Interviewer: The target is a SPOR domain-containing protein from Moorena: MSYSQRLYPWALIRLLPKMQRMVVRRFRNRSDAEGHLQALKRLMPDEKFIIIFDLPDPMEGESTDDESTDEES

The starting antibody Fv, numbered sequentially along each chain, is: VH: QVQLVQSGAEVKKPGASVKVSCKASGYTFIRRYIHWVRQAPGQGLEWMGWIRPNFGYTNYAQKFQGRVTMTRDTSISTAYMELSRLRSDDTAVYYCARFTAVDPDNYSLALDYWGQGTLVTVSS VL: DIQMTQSPSSLSASVGDRVTITCRASQSIYDVLNWYQQKPGKAPKLLIYAASSLQSGVPSRFSGSGSGTDFTLTISSLQPEDFATYYCQQSYSSPWTFGQGTKVEIK

Computed backbone of the complex, before any changes:
Amino acid sequence: MSYSQRLYPWALIRLLPKMQRMVVRRFRNRSDAEGHLQALKRLMPDEKFIIIFDLPDPMEGESTDDESTDEES
Amino acid sequence: QVQLVQSGAEVKKPGASVKVSCKASGYTFIRRYIHWVRQAPGQGLEWMGWIRPNFGYTNYAQKFQGRVTMTRDTSISTAYMELSRLRSDDTAVYYCARFTAVDPDNYSLALDYWGQGTLVTVSS
Amino acid sequence: DIQMTQSPSSLSASVGDRVTITCRASQSIYDVLNWYQQKPGKAPKLLIYAASSLQSGVPSRFSGSGSGTDFTLTISSLQPEDFATYYCQQSYSSPWTFGQGTKVEIK
């Protein structure tokens, strides 16, 4: 949705029943994602959380026809 | 729009109990934890615990374990905090505050809306 | 328990001043640190969450920084409505703990 997705490639994900998932928060570095994960697990021990590295496609600017930066906005 | 409205001030004797209410409006009550925080006169803020209104699950700070009971009534969107065996050093303003939802939009790990506070005075 | 120590305990400043308040955690809390503003007789108000994220509706003159154990709240140009007490708070580990507060007074 926002430019923050490009600047914050580490995503903290909540795993939901039936293979669903939800982005909880994005982070610039993995260490802060781990800190938040640890805090959430203490508050919500029955919930499942993971951290993934998730970058959107690069913005088209200089070479290929890859127009990935506008794909879902 | 989001509001937490607490019950009025109370004066209690040592050994009694007090029950403070916190009525929520402007959001889906069962989707956000309610935390209780107190502040003694001239002092800082002290976290007491939380309640998850959906199923009534609670977590209390160790200091209050055995004396505090947090409950809710989902039909009227109201959370309650009861503190028993009151002592003079329980004199404080007691706040309810809204926390991170269990659902998708905000896991800020913070208290984003607070009630107006309830003064509880414990004196002989 | 994680202790949160704020500095200074109080300060005097004039409208327009840049104000800096620090908060130190007794152990790493990563960026799981919040800042609240409290005016006399009022409930606290969330300003900053996750060390540096500005809460909706909070003026952009407020900013936060830090990770690990050392954190800073900055008010770039103090306004009359900013005279209050400021609290940091960690929500990394139970029990959640607050700093002792920093009172910002009019000079």
């Amino acid at each position: 949705m926002s430019y923050s997705q490009r600047l914050y490639p580490w995503a903290l994900i909540r795993l939901l029943p039936k293979m669903q998932r939800m982005v909880v928060r994005r982070f610039r570095n993995r260490s802060d994602a781990e800190g938040h994960l640890q805090a959430l697990k203490r508050l919500m021990p029955d919930e499942k959380f993971i951290i993934i590295f998730d970058l959107p496609d690069p913005m088209e600017g200089e070479s290929t026809d890859d127009e990935s930066t506008d794909e879902e906005s | 729009q989001v509001q937490l409205v607490q019950s009025g001030a109370e004066v209690k004797k040592p050994g009694a109990s007090v029950k403070v209410s916190c009525k929520a409006s402007g959001y889906t009550f069962i989707r956000r934890y309610i935390h209780w925080v107190r502040q003694a006169p001239g002092q800082g803020l002290e976290w007491m615990g939380w309640i998850r209104p959906n199923f009534g699950y609670t977590n209390y700070a160790q200091k209050f374990q055995g004396r505090v009971t947090m409950t809710r009534d989902t039909s009227i969107s109201t959370a309650y905090m009861e503190l028993s065996r009151l002592r003079s050093d329980d004199t404080a303003v007691y706040y309810c505050a809204r926390f991170t939802a269990v659902d998708p939009d905000n896991y800020s790990l913070a208290l984003d809306y607070w009630g107006q506070g309830t003064l509880v005075t414990v004196s002989s | 328990d994680i202790q949160m120590t704020q500095s200074p305990s109080s300060l005097s400043a004039s409208v327009g001043d840049r104000v800096t308040i620090t908060c130190r955690a007794s152990q790493s809390i990563y960026d799981v640190l919040n800042w609240y503003q409290q005016k006399p007789g009022k409930a606290p108000k969330l300003l900053i969450y996750a060390a540096s994220s500005l809460q909706s509706g909070v003026p952009s003159r407020f900013s936060g920084s830090g990770s690990g154990t050392d954190f800073t709240l900055t008010i770039s140009s103090l306004q009359p409505e900013d005279f209050a007490t400021y609290y940091c708070q960690q929500s990394y580990s139970s029990p959640w703990t607050f700093g002792q507060g920093t009172k910002v007074e009019i000079k």

Designer: All structures and outcomes here are inferred from computational predictions, not measured.

Interviewer: What does the first round, light Y49E in the framework, do?

Designer: The modelled interface improves. Light Tyr49 only grazes Arg25 on a target strand, whereas glutamate forms a salt bridge with it. Pairing opposite charges probably outweighs the lost contact between light Trp96 and target Leu43. This becomes the best design so far.

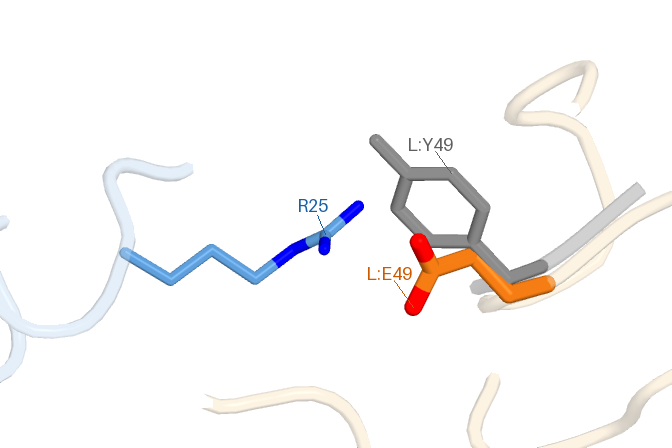
Light Y49E beside target Arg25, with the old side chain gray, the new one orange and the target blue. In every panel, a dashed line is a polar contact in that particular model; the text goes by what most predictions agree on, which may be fewer bonds.

Interviewer: And light V32F+E49Y+S93D, on top of that?

Designer: It ranks lower and is dropped. The complex is too uncertain to show new contacts. Reverting light Glu49 removes the charge paired with target Arg25, and phenylalanine may crowd target His36 where light Val32 of CDR-L1 fits, but no single swap can be blamed.

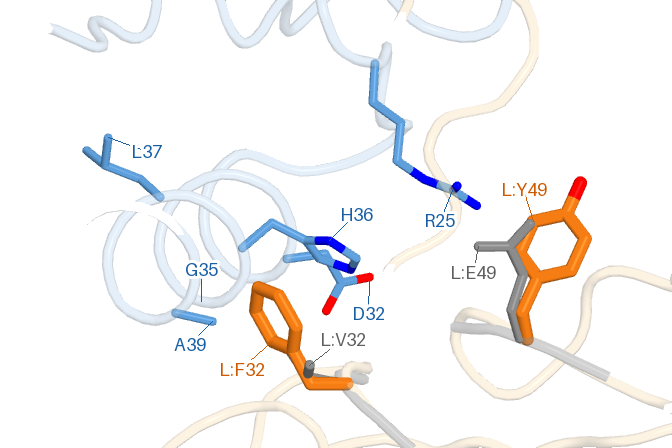
Light V32F+E49Y laid onto the earlier pose, near target Arg25 and His36.

Interviewer: What about heavy Y57H + light Y30S?

Designer: The predicted effect is negative, so neither stays. Heavy position 57, in CDR-H2, has no lasting target contact either way. Light Tyr30 lies against Ser31 and Gly35 of the target helix; serine instead hydrogen-bonds to target Asp32 and the Ser31 backbone. Light Tyr92 also loses its hold on target Gln38. The new polar bonds may be poor compensation for a broad aromatic surface.

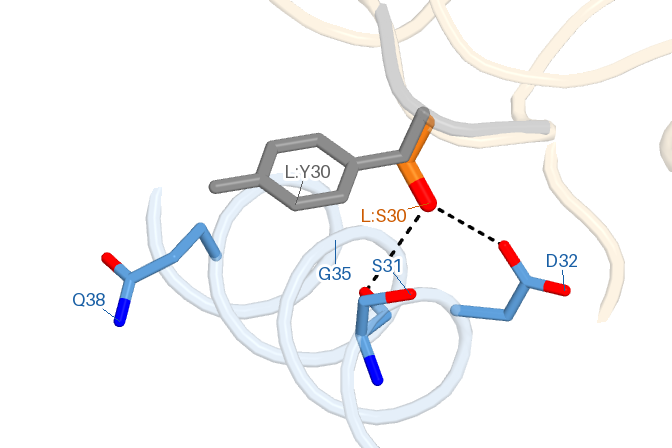
Light Y30S with target Ser31, Asp32, Gly35 and Gln38.

Interviewer: How does heavy T100S+L109A, in CDR-H3, fare?

Designer: It comes out far behind in the prediction, with no reliable placement on the target. Heavy Thr100 only brushes target Leu43, but heavy Leu109 rests against target His36 and Leu40. Shrinking that leucine plausibly leaves a hydrophobic gap, though the swaps aren't separated.

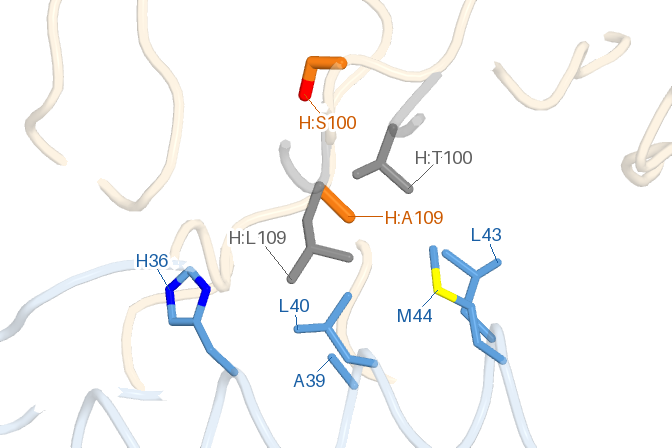
Heavy T100S+L109A laid onto the earlier pose, near target His36, Leu40 and Leu43.

Interviewer: In the same loop, what happens with heavy Y107G?

Designer: Predicted affinity is about the same, and the tyrosine stays. It hydrogen-bonds to target Arg14 and touches Val24, Met44 and Phe49, while glycine scarcely reaches Val24. Light Trp96 regains target Leu43, which may compensate, but the contacts don't fully explain why losing the ring costs so little.

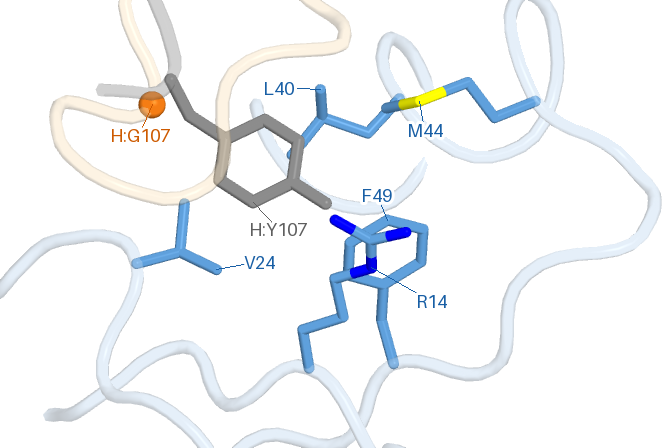
Heavy Y107G with target Arg14, Val24, Met44 and Phe49.

Interviewer: And light Y92S, in CDR-L3?

Designer: The modelled interface deteriorates, so it is set aside. Light Tyr92 covers target Gly35, Gln38 and Arg42 and hydrogen-bonds to Gln38. Serine keeps only the backbone hydrogen bond to Arg42. As a lone swap, this suggests that a large side chain lying along the helix is useful.

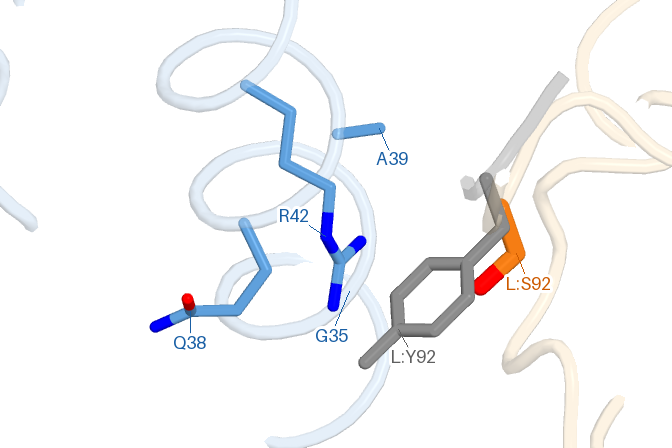
Light Y92S with target Gly35, Gln38 and Arg42.

Interviewer: Next is heavy D105W + light E49P. What is the result?

Designer: It ranks below the best design so far, and its binding geometry is unresolved. Heavy Asp105, in CDR-H3, only skims target Met22. Proline at light 49 cannot make the salt bridge to target Arg25 and may strain the framework, although the bulky tryptophan could also contribute.

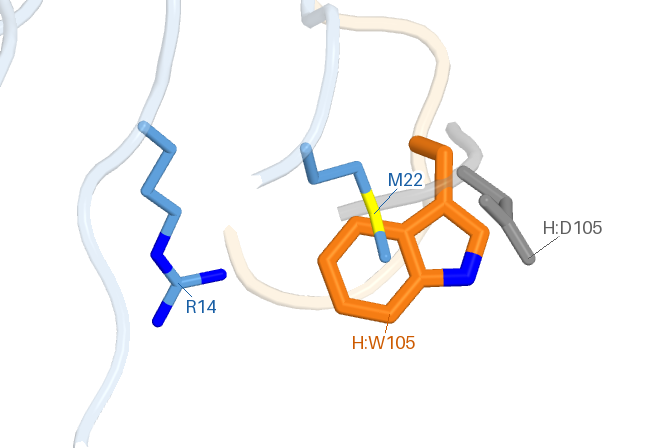
Heavy D105W with target Arg14 and Met22.

Interviewer: What about heavy D105T+L109S + light Y30G?

Designer: Predicted affinity is far lower, and there is no dependable complex to inspect. The swaps remove both the heavy-chain leucine against target His36 and Leu40 and the light-chain ring against target Ser31 and Gly35. Stripping so much cover from the helix is a likely cause.

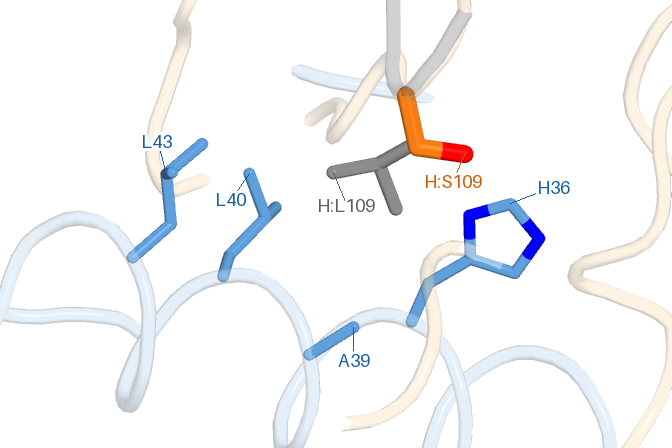
Heavy L109S laid onto the earlier pose, near target His36 and Leu40.

Interviewer: And heavy Y57V+Y107I+L109I?

Designer: This ranks far lower too, with an uncertain arrangement. Heavy Tyr57 has no stable contact to lose, and heavy 107 tolerates glycine, so suspicion falls on heavy 109. Isoleucine branches closer to the backbone than leucine and may fit poorly against target His36 and Leu40, though the other swaps aren't cleared.

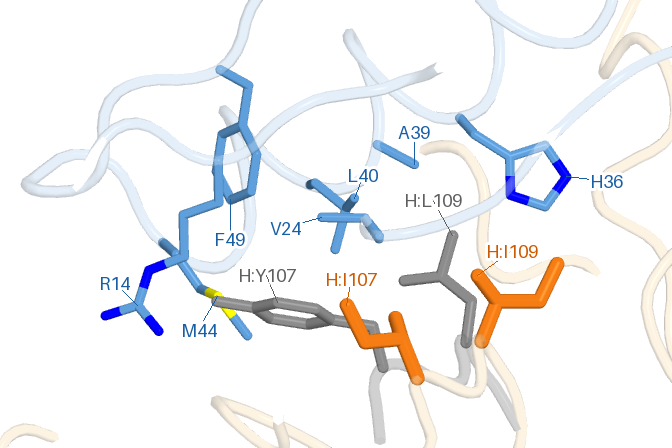
Heavy Y107I+L109I laid onto the earlier pose, near target Arg14, Val24, His36 and Leu40.

Interviewer: What does heavy F99Y + light Y92F do?

Designer: The pair comes out behind in the prediction and is dropped. Heavy 99, in CDR-H3, meets target Leu43 with either ring. Light Phe92 preserves the helix contacts except the hydrogen bond to target Gln38. The cost could come from that loss or from adding a polar hydroxyl near hydrophobic Leu43.

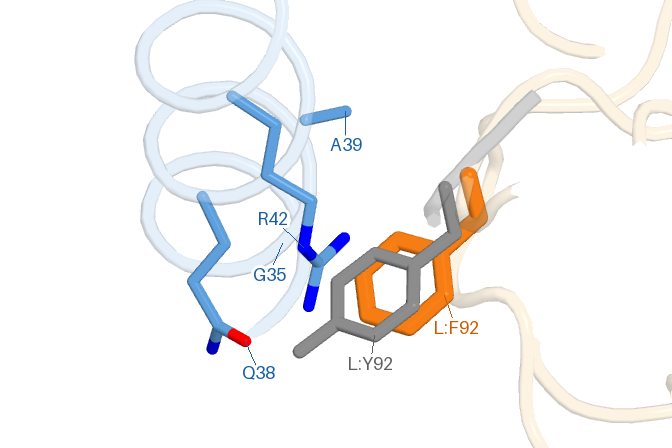
Light Y92F with target Gly35, Gln38 and Arg42.

Interviewer: How about heavy F99I+A101D+L109Y, all in CDR-H3?

Designer: The predicted effect is strongly negative, and the new contacts can't be trusted. Isoleucine replaces the ring against target Leu43, aspartate brings charge near target Met44, and tyrosine adds bulk by target His36 and Leu40. Any of these could disturb this largely nonpolar patch. The best design so far still carries only light Y49E.

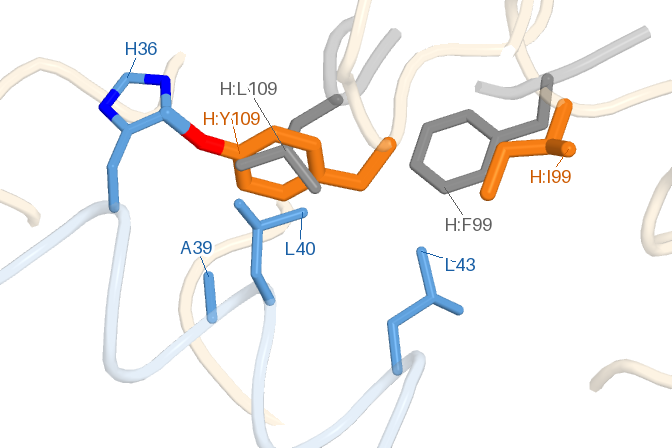
Heavy F99I+L109Y with target His36, Leu40 and Leu43.

Interviewer: What comes of light A50S+Y92F?

Designer: It ranks higher, and both swaps are carried forward. Light Ala50, in CDR-L2, hardly reaches target Arg25 and His36, while serine hydrogen-bonds to Arg25. Light Phe92 again lies along the helix without bonding to target Gln38. Heavy Tyr107 also gains contact with target Leu40 and His36, including a hydrogen bond to the histidine. Since light Y92F also appears in a losing pair, the serine is the likelier source of the gain, but it isn't isolated.

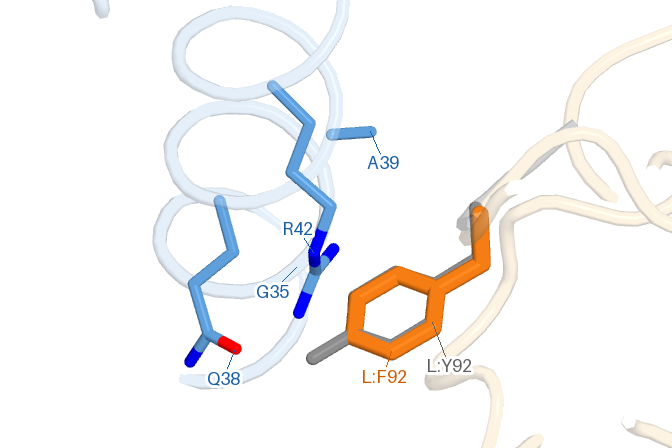
Light Y92F beside target Gly35, Gln38, Ala39 and Arg42.

Interviewer: From there, heavy F99A + light Y30R+S53G?

Designer: The modelled interface deteriorates sharply, leaving no credible pose, and the swaps are discarded. They remove the heavy Phe99 ring from target Leu43 and Met44, the light Tyr30 ring from the helix around target Gly35, and the light Ser53 hydroxyl that bonds to target Arg25. Those losses may add up.

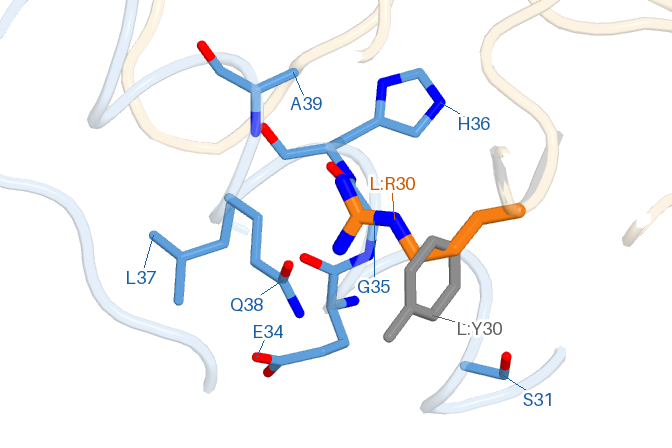
Light Y30R laid onto the earlier pose, near target Ser31, Glu34, Gly35 and Gln38.

Interviewer: What does light S93D do alone?

Designer: The predicted effect is neutral, so it isn't kept. Serine at this CDR-L3 position just brushes target Arg42, while aspartate settles against it in a salt bridge. However, heavy Arg52 comes close to the like-charged target Arg14, heavy Tyr33 loses a hydrogen bond to the target Leu43 backbone, and light Tyr30 leaves target Ser31. These shifts may cancel the benefit.

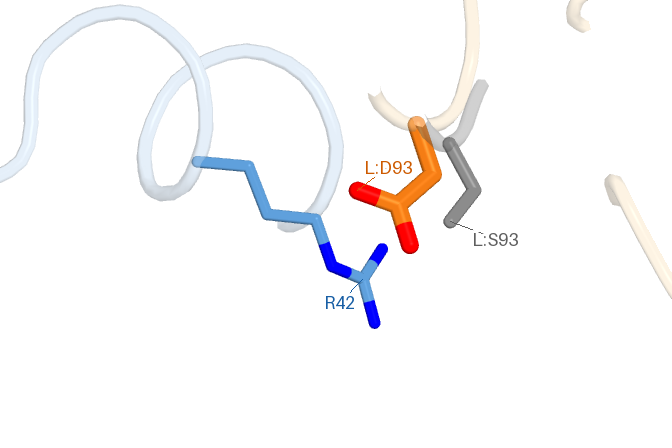
Light S93D with target Arg42.

Interviewer: And heavy F55N+L111F + light S93D?

Designer: This comes out ahead in the prediction and becomes the best design so far. Light Asp93 again pairs with target Arg42. Neither heavy 55 in CDR-H2 nor heavy 111 in CDR-H3 steadily touches the target, before or after. Heavy Val102 gains target Met22, light Tyr30 trades packing against target Ser31 for Gln38, and heavy Leu109 loses target Leu40. With light S93D neutral alone, the heavy swaps may help indirectly, perhaps through loop shape; the contacts don't settle it.

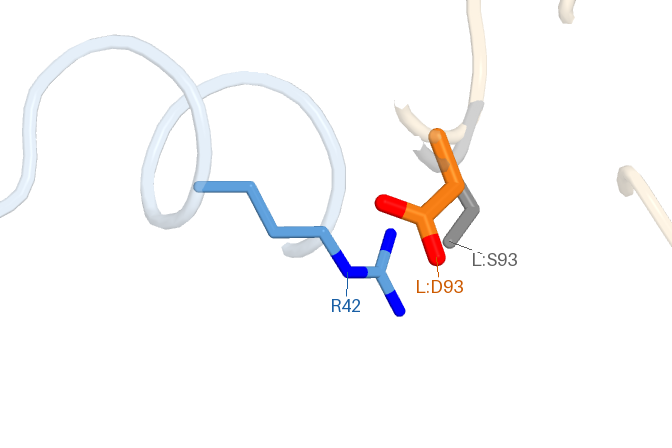
Light S93D beside target Arg42.

Interviewer: What about heavy P104V, in CDR-H3?

Designer: It ranks about level, and proline stays. Both residues rest against Met22 on a target strand, so a compact nonpolar side chain seems sufficient, without proline's rigidity.

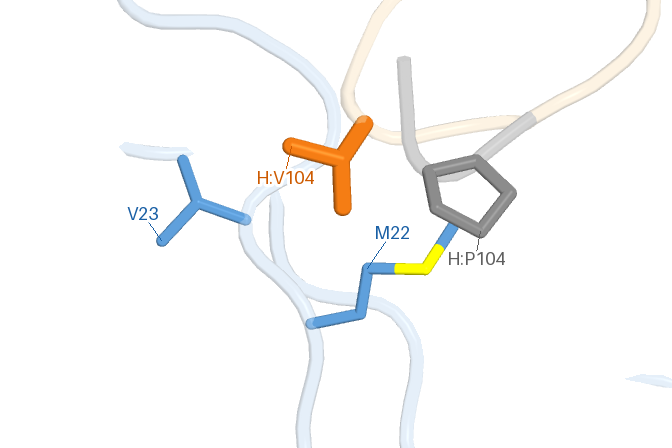
Heavy P104V with target Met22 and Val23.

Interviewer: And light S50D?

Designer: Predicted affinity is lower, so serine remains. It hydrogen-bonds to target Arg25 and His36; aspartate touches both and forms a salt bridge with Arg25, but lacks the bond to His36. Light Ser67 gains a hydrogen bond to target Asp32, yet heavy Val102, light Tyr30 and light Val32 lose packing against target Phe49, Gln38 and Gly35, respectively. With light Glu49 already pairing with Arg25, another acid may add little while disturbing the fit.

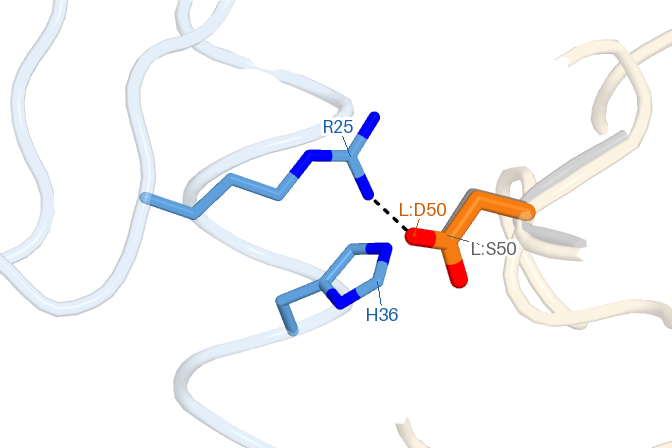
Light S50D with target Arg25 and His36.

Interviewer: What happens with heavy V102G, in CDR-H3?

Designer: The modelled interface holds about steady, and valine is retained. It touches target Arg14, Met22, Val24, Leu40, Met44 and Phe49, whereas glycine makes a backbone hydrogen bond to Arg14. Heavy Pro104 gains target Val24, and heavy Arg52 approaches the like-charged Arg14. The loop may adjust enough to offset the missing side chain.

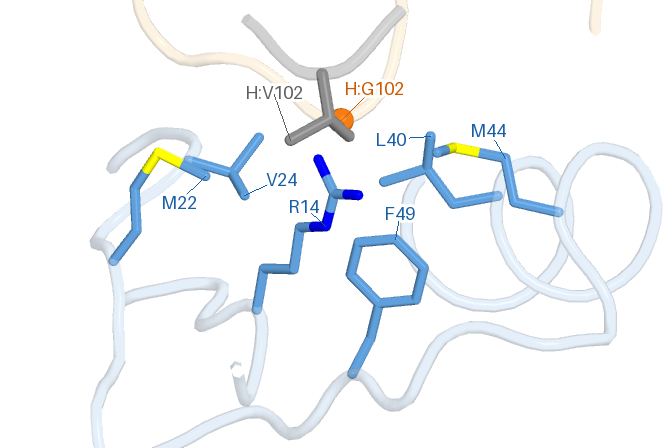
Heavy V102G with target Arg14, Met22, Val24, Leu40, Met44 and Phe49.

Interviewer: Which design is best overall?

Designer: The one with heavy F55N+L111F and light Y49E+A50S+Y92F+S93D. It ranks far higher than the start, with a confidently predicted interface: VH: QVQLVQSGAEVKKPGASVKVSCKASGYTFIRRYIHWVRQAPGQGLEWMGWIRPNNGYTNYAQKFQGRVTMTRDTSISTAYMELSRLRSDDTAVYYCARFTAVDPDNYSLAFDYWGQGTLVTVSS VL: DIQMTQSPSSLSASVGDRVTITCRASQSIYDVLNWYQQKPGKAPKLLIESASSLQSGVPSRFSGSGSGTDFTLTISSLQPEDFATYYCQQSFDSPWTFGQGTKVEIK

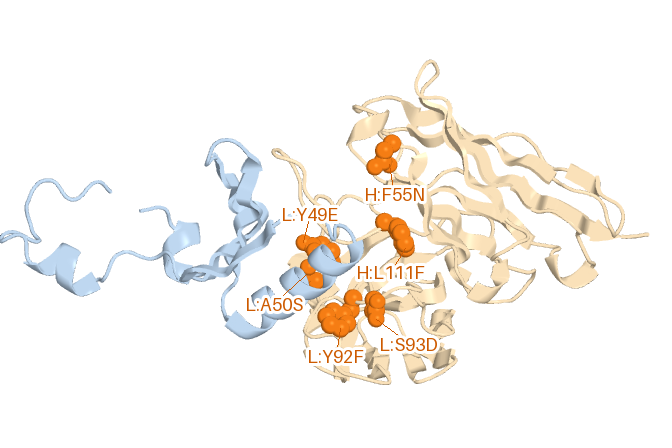
The final complex, with the target pale blue, the binder pale orange and side chains that differ from the start as orange spheres.

Interviewer: So what does this target want from a binder?

Designer: Around target Arg25, the predictions favor an acid at light 49, with small, neutral hydrogen-bonding residues at light 50 and 53. Along the target helix, they favor aromatic rings at light 30 and 92, and the latter can do without a hydroxyl. Light Asp93 complements target Arg42, but is part of a gain only alongside other swaps.

On the heavy chain, they favor keeping Phe99 against target Leu43, and keeping Leu109. Every round replacing that leucine ranks far lower, although none changes it alone and it has no steady target contact in the final model. Heavy 102, 104 and 107 each tolerate the lone swap tried, so a residue in close contact isn't necessarily essential.

The predictions argue against a second acid at light 50, against shrinking the rings that cover the helix and, more tentatively, against changing the size or shape of heavy 99 and 109.